# Minibinder variants against a bacterial tetratricopeptide repeat protein

Target sequence: MGSKQPVKCPKCDTVMEKAFKFCPNCGIFLSGNLLDARLQQVLNYQREGNTWKAMEKLKELAHDFPENTLVLKMLGNLYFHMGLLDWAIDYYKRAIAIDDTYIDAHYDLGVAYYHRARVNDAISEYQKVLKLDPDYHAAHYRLGLCYHHVGQLNAAVHHLLESTVVTPEYVMAHYHLGVVYFKQGNLEKAAAAFQHVLEEDPDDVQSAKYLETIAQQLNHEPDAKSKPKRMHGS

Starting binder: SKTPYEKLQEAFEELVRLVRNGEADEETIRDILDRFKEAKKDADPDTAALAQALIDKLETHIANGLDFGTLLHFQ

Modelled complex:
Amino acid sequence: MGSKQPVKCPKCDTVMEKAFKFCPNCGIFLSGNLLDARLQQVLNYQREGNTWKAMEKLKELAHDFPENTLVLKMLGNLYFHMGLLDWAIDYYKRAIAIDDTYIDAHYDLGVAYYHRARVNDAISEYQKVLKLDPDYHAAHYRLGLCYHHVGQLNAAVHHLLESTVVTPEYVMAHYHLGVVYFKQGNLEKAAAAFQHVLEEDPDDVQSAKYLETIAQQLNHEPDAKSKPKRMHGS
Amino acid sequence: SKTPYEKLQEAFEELVRLVRNGEADEETIRDILDRFKEAKKDADPDTAALAQALIDKLETHIANGLDFGTLLHFQ
């Protein structure tokens, strides 16, 4: 009857109640050919924590299918988790060289660049992700971090706000938004962002410290006509 | 006895344990580094390249005073 085990897409990790011919989320071919069975074995080793056996099997697959972009990206992910960022970058770039519309390879490359402190290279890759999928909210978050890092505060606010639209409980987006607003001198919006963080994580010491600093700055900011109080009217 | 690949695997698995448990410090990481270097001796070219990449990673963290908790990227 319904005796089939749930299956997990090897490309996008979507869990399905049955084995479809194509993944309903990312469209990858899932048939039970030899490649699909070998990929499932790699996933089983990874689930068991047997990273070294998974690495052996992935390298065999890459030898047998040298232009399979999913195999290349999976090797990249494995080396990334091992902390071998330059090796991960190389494998992501090999996958992209074969299929430059591979959104997840661009995203993962951006993450690897960011961890290597190659922030401008990370921005370039995240922008490619958003050209392919403008609603890729994780790339918006990552771009927000990158633009903050390079001092482009208006761009940082834009992307962090986009990230918060879908996932309001995404505490780190609100935290970084608060920091960027604070650097812009927008103390009201900064306080609101940090208050949101504390509503979700009451033990966040850094947000509490920012709120204390903001309160001190508001107490020392006199209501003087020499300061452009507002072009906002009301 | 153990192959260079097996020596490297065992040393790496200990590194993972140290990082996950918050036990990675300069002393424990230098021991792992020595084990990677030992595994690299007499290794086949692929194992030697992997060992060298891991050696370079650890030496960079030590030299730059980086947080050992950032050596690996868990899900």

All structures and shifts in binding described here were computed, and none was measured.

Variant 1. The binder received F to M at position 12, H to N at position 73 and Q to W at position 75. F12, in helix 1, had packed against target W52 and M82. In the C-terminal loop, H73 had rested on target F80 and H115 and hydrogen-bonded through its backbone to H81, which Q75 grazed. The variant underperformed badly in silico. No reliable pose emerged. Losing two rings may have mattered, but the changes could not be separated.

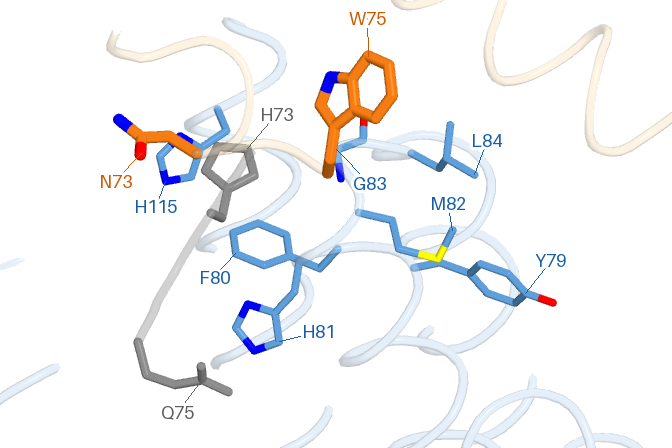
H73N and Q75W overlaid on the starting pose near target F80, H81 and H115, with old side chains gray, new ones orange and target residues blue. Here and below, any dashes link polar atoms that lie close in one sampled model; the text follows the consensus of the predictions, so the two can differ.

Variant 2. The changes were E to W at position 13, L to Q at position 50 and L to V at position 72. E13 had brushed target W52, L50 in helix 3 had sat against W52, M55 and W87, and L72 had touched M82. Predicted affinity fell sharply, and the binder could not be placed with confidence. A polar amide among those hydrophobic side chains was one plausible cause.

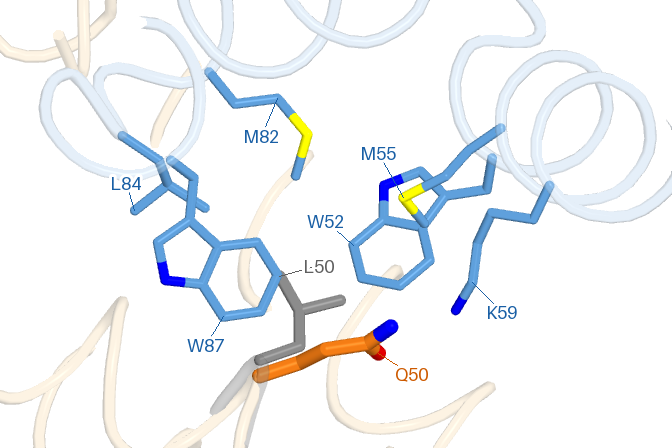
L50Q overlaid on the starting pose near target W52, M55 and W87.

Variant 3. The only change was A to L at position 53, where the helix 3 alanine had packed against target L84 and W87. It was predicted to be very harmful. The model settled on no dependable pose, suggesting that the helix lay too close to the target here to admit a leucine.

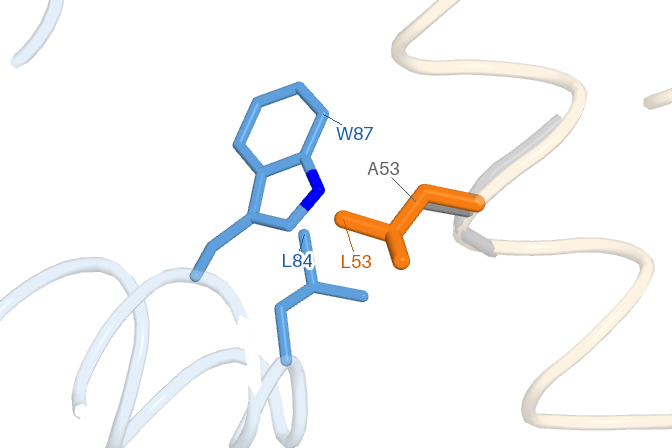
A53L overlaid on the starting pose beside target L84 and W87.

Variant 4. This variant combined F to L at position 12, L to F at position 71 and L to Y at position 72. F12 had contacted target W52 and M82, L71 had skimmed M82 and G83, and L72 had leaned on M82. It ranked far worse and gave no trustworthy complex. Removing the ring at 12 or crowding the loop with aromatics could each have been responsible.

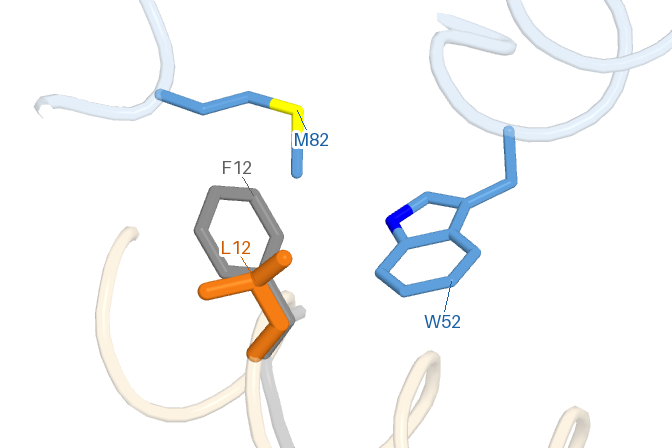
F12L overlaid on the starting pose beside target W52 and M82.

Variant 5. L to V at position 50 shortened the side chain that had packed against target W52, M55 and W87. The modelled interface deteriorated greatly. V50 still met both tryptophans but not M55, and binder Y5 lost its packing with M55 and E56. Valine probably filled this space less well, and its branching also suits a helix less than leucine's.

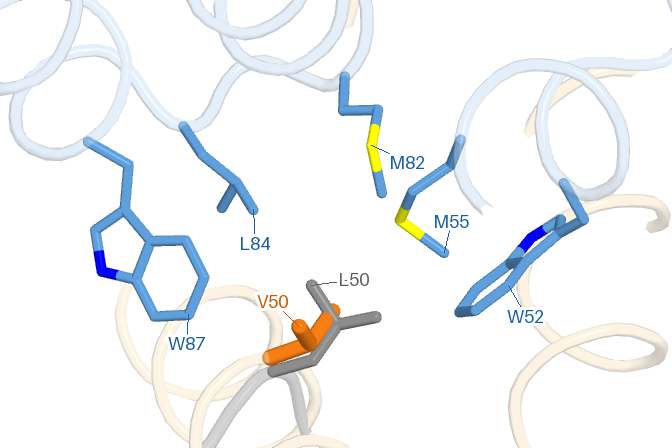
L50V among target W52, M55 and W87.

Variant 6. The binder took Q to I at position 9, L to K at position 50 and L to Q at position 72. Q9 had lain against target W52, L50 against W52, M55 and W87, and L72 against M82. The result ranked far below the starting design, still the running best, and its pose was uncertain. Burying a charge at 50 was a likely cost, though it was not tested alone.

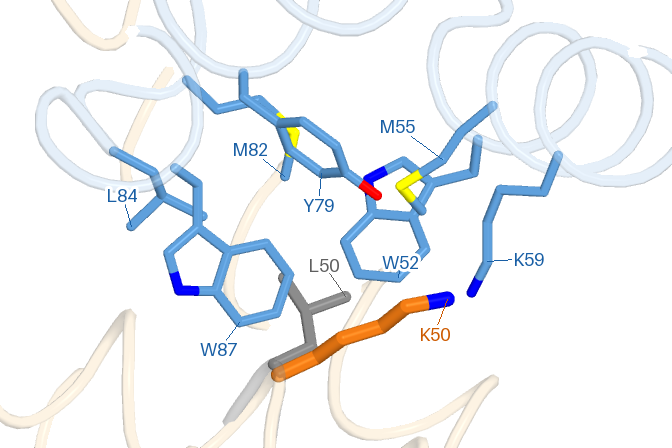
L50K overlaid on the starting pose near target W52, M55, K59 and W87.

Variant 7. F to L at position 74 replaced a loop residue that had made no consistent contact with the target. The variant outperformed the starting design in silico and became the running best. L74 only grazed target H81, while binder Y5 gained a hydrogen bond to W52 and left M55. These small shifts did not clearly explain the gain; the smaller side chain may have let the loop settle better.

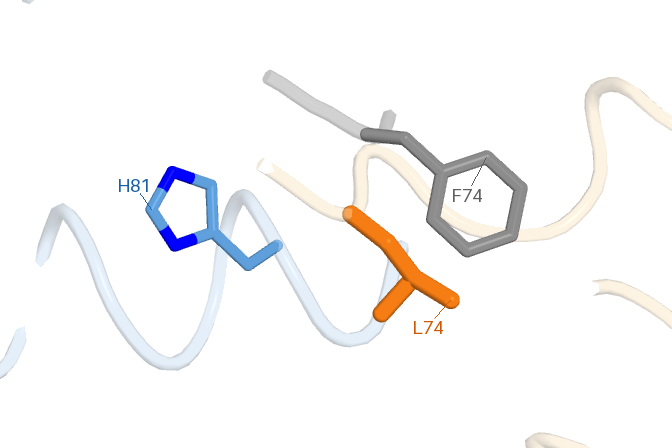
F74L beside target H81.

Variant 8. On that new background came H to F at position 73. The histidine had packed against target F80 and H115, with a backbone-to-backbone hydrogen bond to H81. Predicted affinity stayed about level, and the change was not kept. F73 additionally reached target G83 and L85, and its backbone still bonded to H81. Binder Y5 regained M55 and moved its hydrogen bond to the W52 backbone. Either ring appeared to suit position 73.

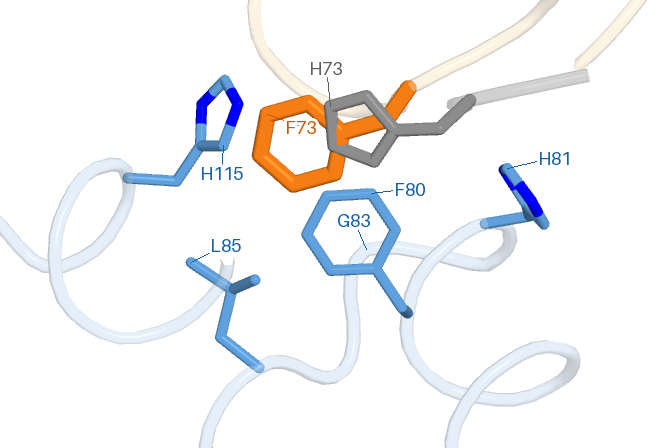
H73F among target F80, H81, G83, L85 and H115.

Variant 9. A to K at position 49 lengthened a helix 3 residue that had touched target W87. It was predicted to be harmless but brought no gain, so variant 7 remained the running best. K49 also packed against W87, presumably through its carbon chain, with the charge free to point toward solvent.

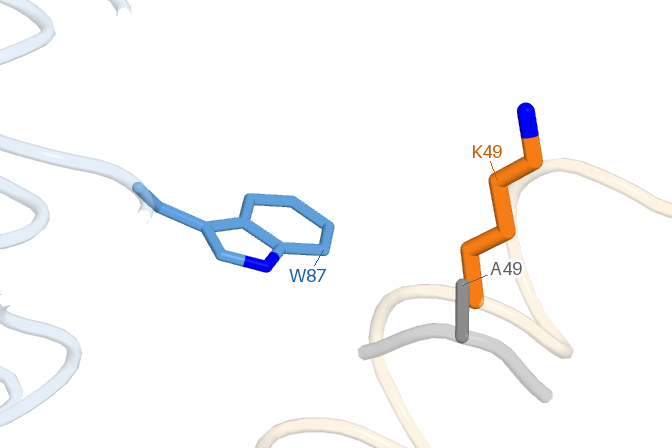
A49K beside target W87.

Variant 10. The changes were Y to S at position 5, F to Y at position 12 and H to F at position 73. In the running best, Y5 had packed against and hydrogen-bonded to target W52 and E56, F12 had touched T51, W52 and M82, and H73 had rested on F80 and H115. The modelled interface improved, and all three changes were carried forward. S5 kept only a hydrogen bond to W52, Y12 retained the contacts of F12, and F73 added G83 and L85 while keeping the backbone bond to H81. Binder Q75 gained a hydrogen bond to H81. Since F73 alone had been neutral, the benefit probably involved position 5, position 12 or the combination.

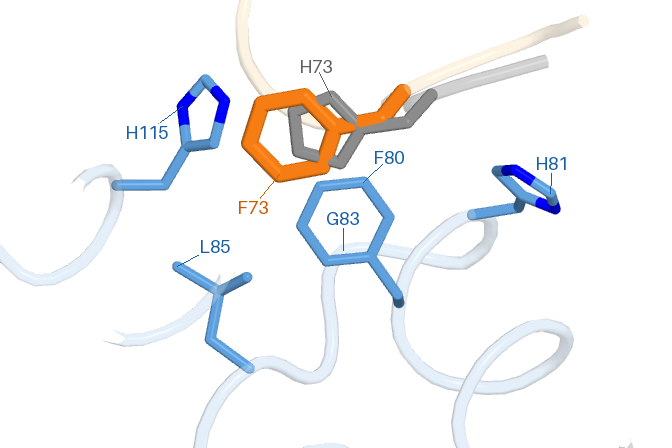
H73F with target F80, H81, G83, L85 and H115.

Variant 11. Y to L at position 12 exchanged the residue that had packed against target T51, W52 and M82. Predicted affinity dropped steeply, leaving no credible pose. This single change suggested that the site needed a broad aromatic face, consistent with variants 1 and 4, which had also removed the ring.

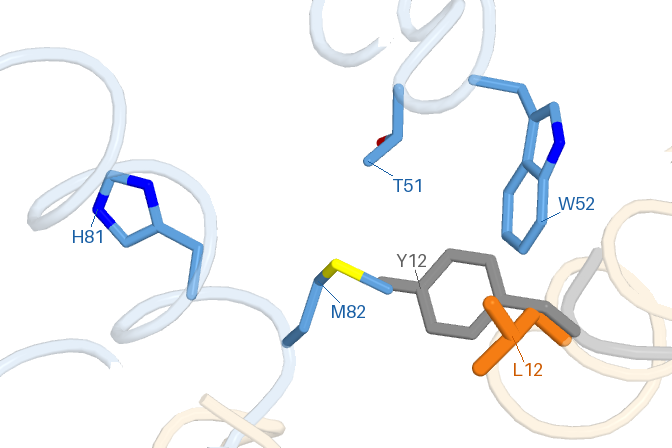
Y12L overlaid on the earlier pose near target T51, W52 and M82.

Variant 12. This variant carried Q to E at position 9, A to K at position 49 and Q to N at position 75. Q9 had touched target W52, A49 had touched W87, and Q75 had packed against and hydrogen-bonded to H81. It ranked about level with the running best and was not adopted. E9 and K49 preserved their packing, whereas the shorter N75 merely brushed H81. The hydrogen bond from position 75 therefore seemed dispensable.

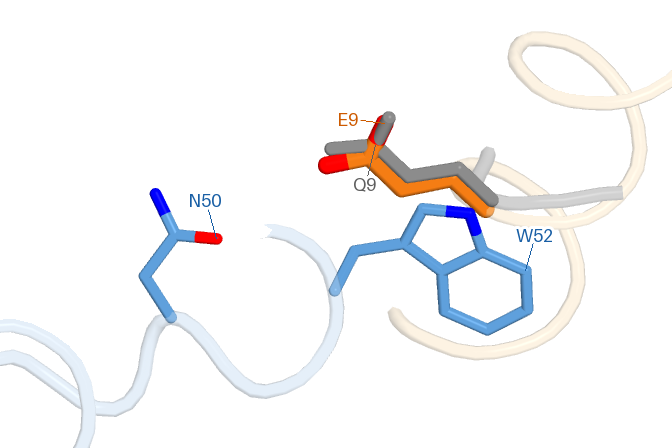
Q9E near target N50 and W52.

Variant 13. Q to E at position 9 was then made alone, at the glutamine lying against target W52. The change was predicted to be neutral, and variant 10 stayed the running best. E9 packed against the same tryptophan, so the contact probably depended on the carbon chain the two residues share.

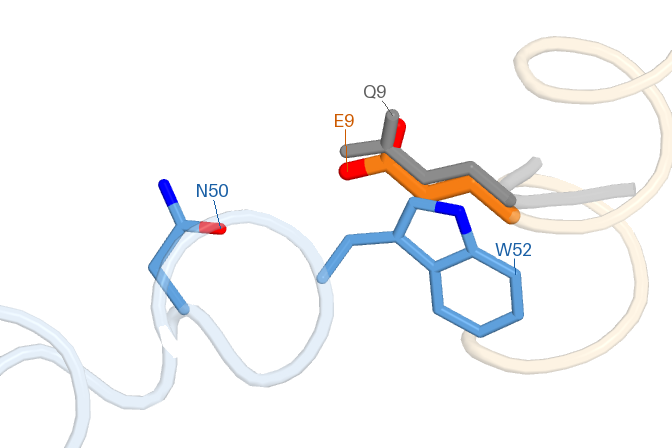
Q9E on its own, with target N50 and W52.

Variant 14. The binder received L to V at position 50, K to Q at position 57 and L to Y at position 74. L50 had packed against target W52, M55 and W87, K57 in helix 3 had touched G83 and hydrogen-bonded to its backbone, and L74 had grazed H81. The variant underperformed by a wide margin in silico. V50 kept the leucine's partners this time, Q57 bonded to the backbone of target M82 and G83 and touched L84, and Y74 still grazed H81. Binder S5 lost its bond to W52. The contacts explained little, but V50 had already been predicted to be harmful alone, and Y74 restored a ring whose removal had ranked better.

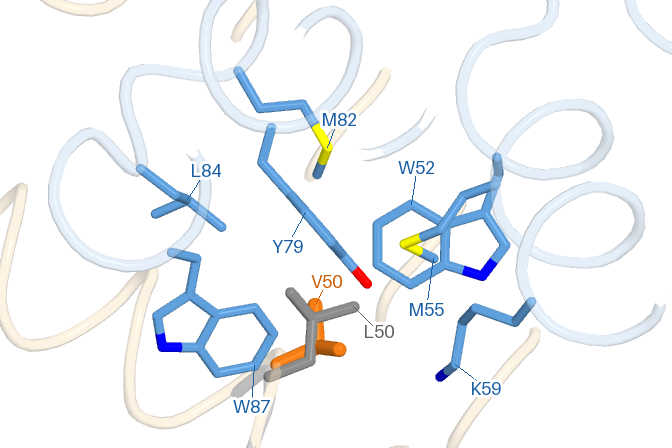
L50V with target W52, M55, L84 and W87.

Variant 15. The changes were L to F at position 8, K to E at position 57 and F to P at position 73. L8 had packed against target W52, K57 had bonded to the G83 backbone, and F73 had covered F80, G83, L85 and H115 while pairing with the H81 backbone. The modelled interface deteriorated severely. F8 still touched W52, but E57 left G83, forming a salt bridge with target R116 while approaching the like-charged D86. P73, which has no backbone NH, lost the H81 bond and kept only F80. Binder D46 gained a salt bridge with target K59, while S5 lost its bond to W52, Y12 left T51 and L72 left M82. The new ion pairs apparently could not offset these losses, for which no one change could be blamed.

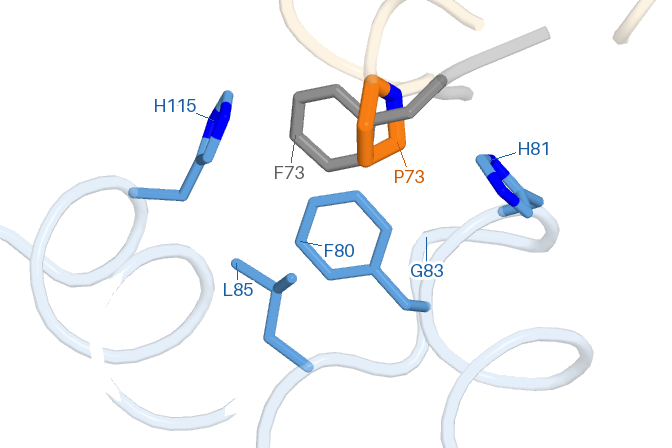
F73P near target F80, H81, G83, L85 and H115.

Variant 16. L to P at position 71 altered a loop residue that had only skimmed target M82 and G83. It ranked far worse than the running best. P71 made no lasting contact, and its neighbours shifted: binder L72 left target M82, F73 reached it, and L74 met F80 and L85. The hydrogen bonds from binder K57 to G83 and S5 to W52 disappeared. Proline's rigid backbone probably redirected the loop.

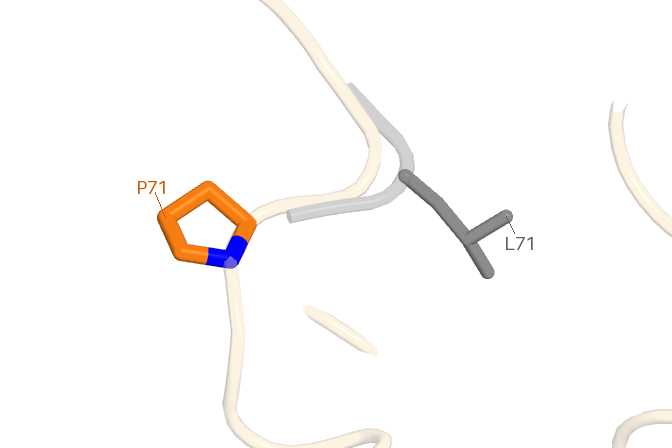
L71P with the old binder overlaid on the new pose, and no target residue close enough to be drawn.

Variant 10 was the best design overall. It carried S5, Y12, F73 and L74, ranked far better than the start and had a confidently predicted interface.

Final binder: SKTPSEKLQEAYEELVRLVRNGEADEETIRDILDRFKEAKKDADPDTAALAQALIDKLETHIANGLDFGTLLFLQ

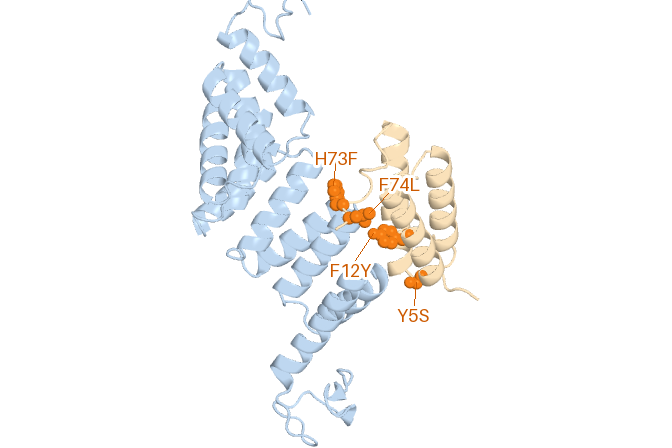
The final complex, with the target pale blue, the binder pale orange and side chains that differ from the start shown as orange spheres.

The predictions favored a binder that covers the hydrophobic surface formed by target W52, M55, M82, L84 and W87. The clearest preferences were an aromatic ring at binder position 12 against W52 and M82, leucine at 50 between W52, M55 and W87, and a small alanine at 53 facing L84 and W87. L8 and L54 completed this packing, and K57 bonded to the target G83 backbone, though none of these was changed alone.

In the binder's loop, the predictions favored histidine or phenylalanine at 73 against target F80 and H115, with its backbone bonded to H81, and leucine over phenylalanine at 74. L72 covered target M82, but its replacements were never tested alone. The best design had serine at 5, while positions 9, 49 and 75 tolerated the polar or charged replacements E, K and N, respectively.

The predictions disfavored an aliphatic residue at 12, valine at 50, added bulk at 53 and proline at 71. Polar or charged residues at 50 and proline at 73 also look risky, although that evidence came only from combined changes.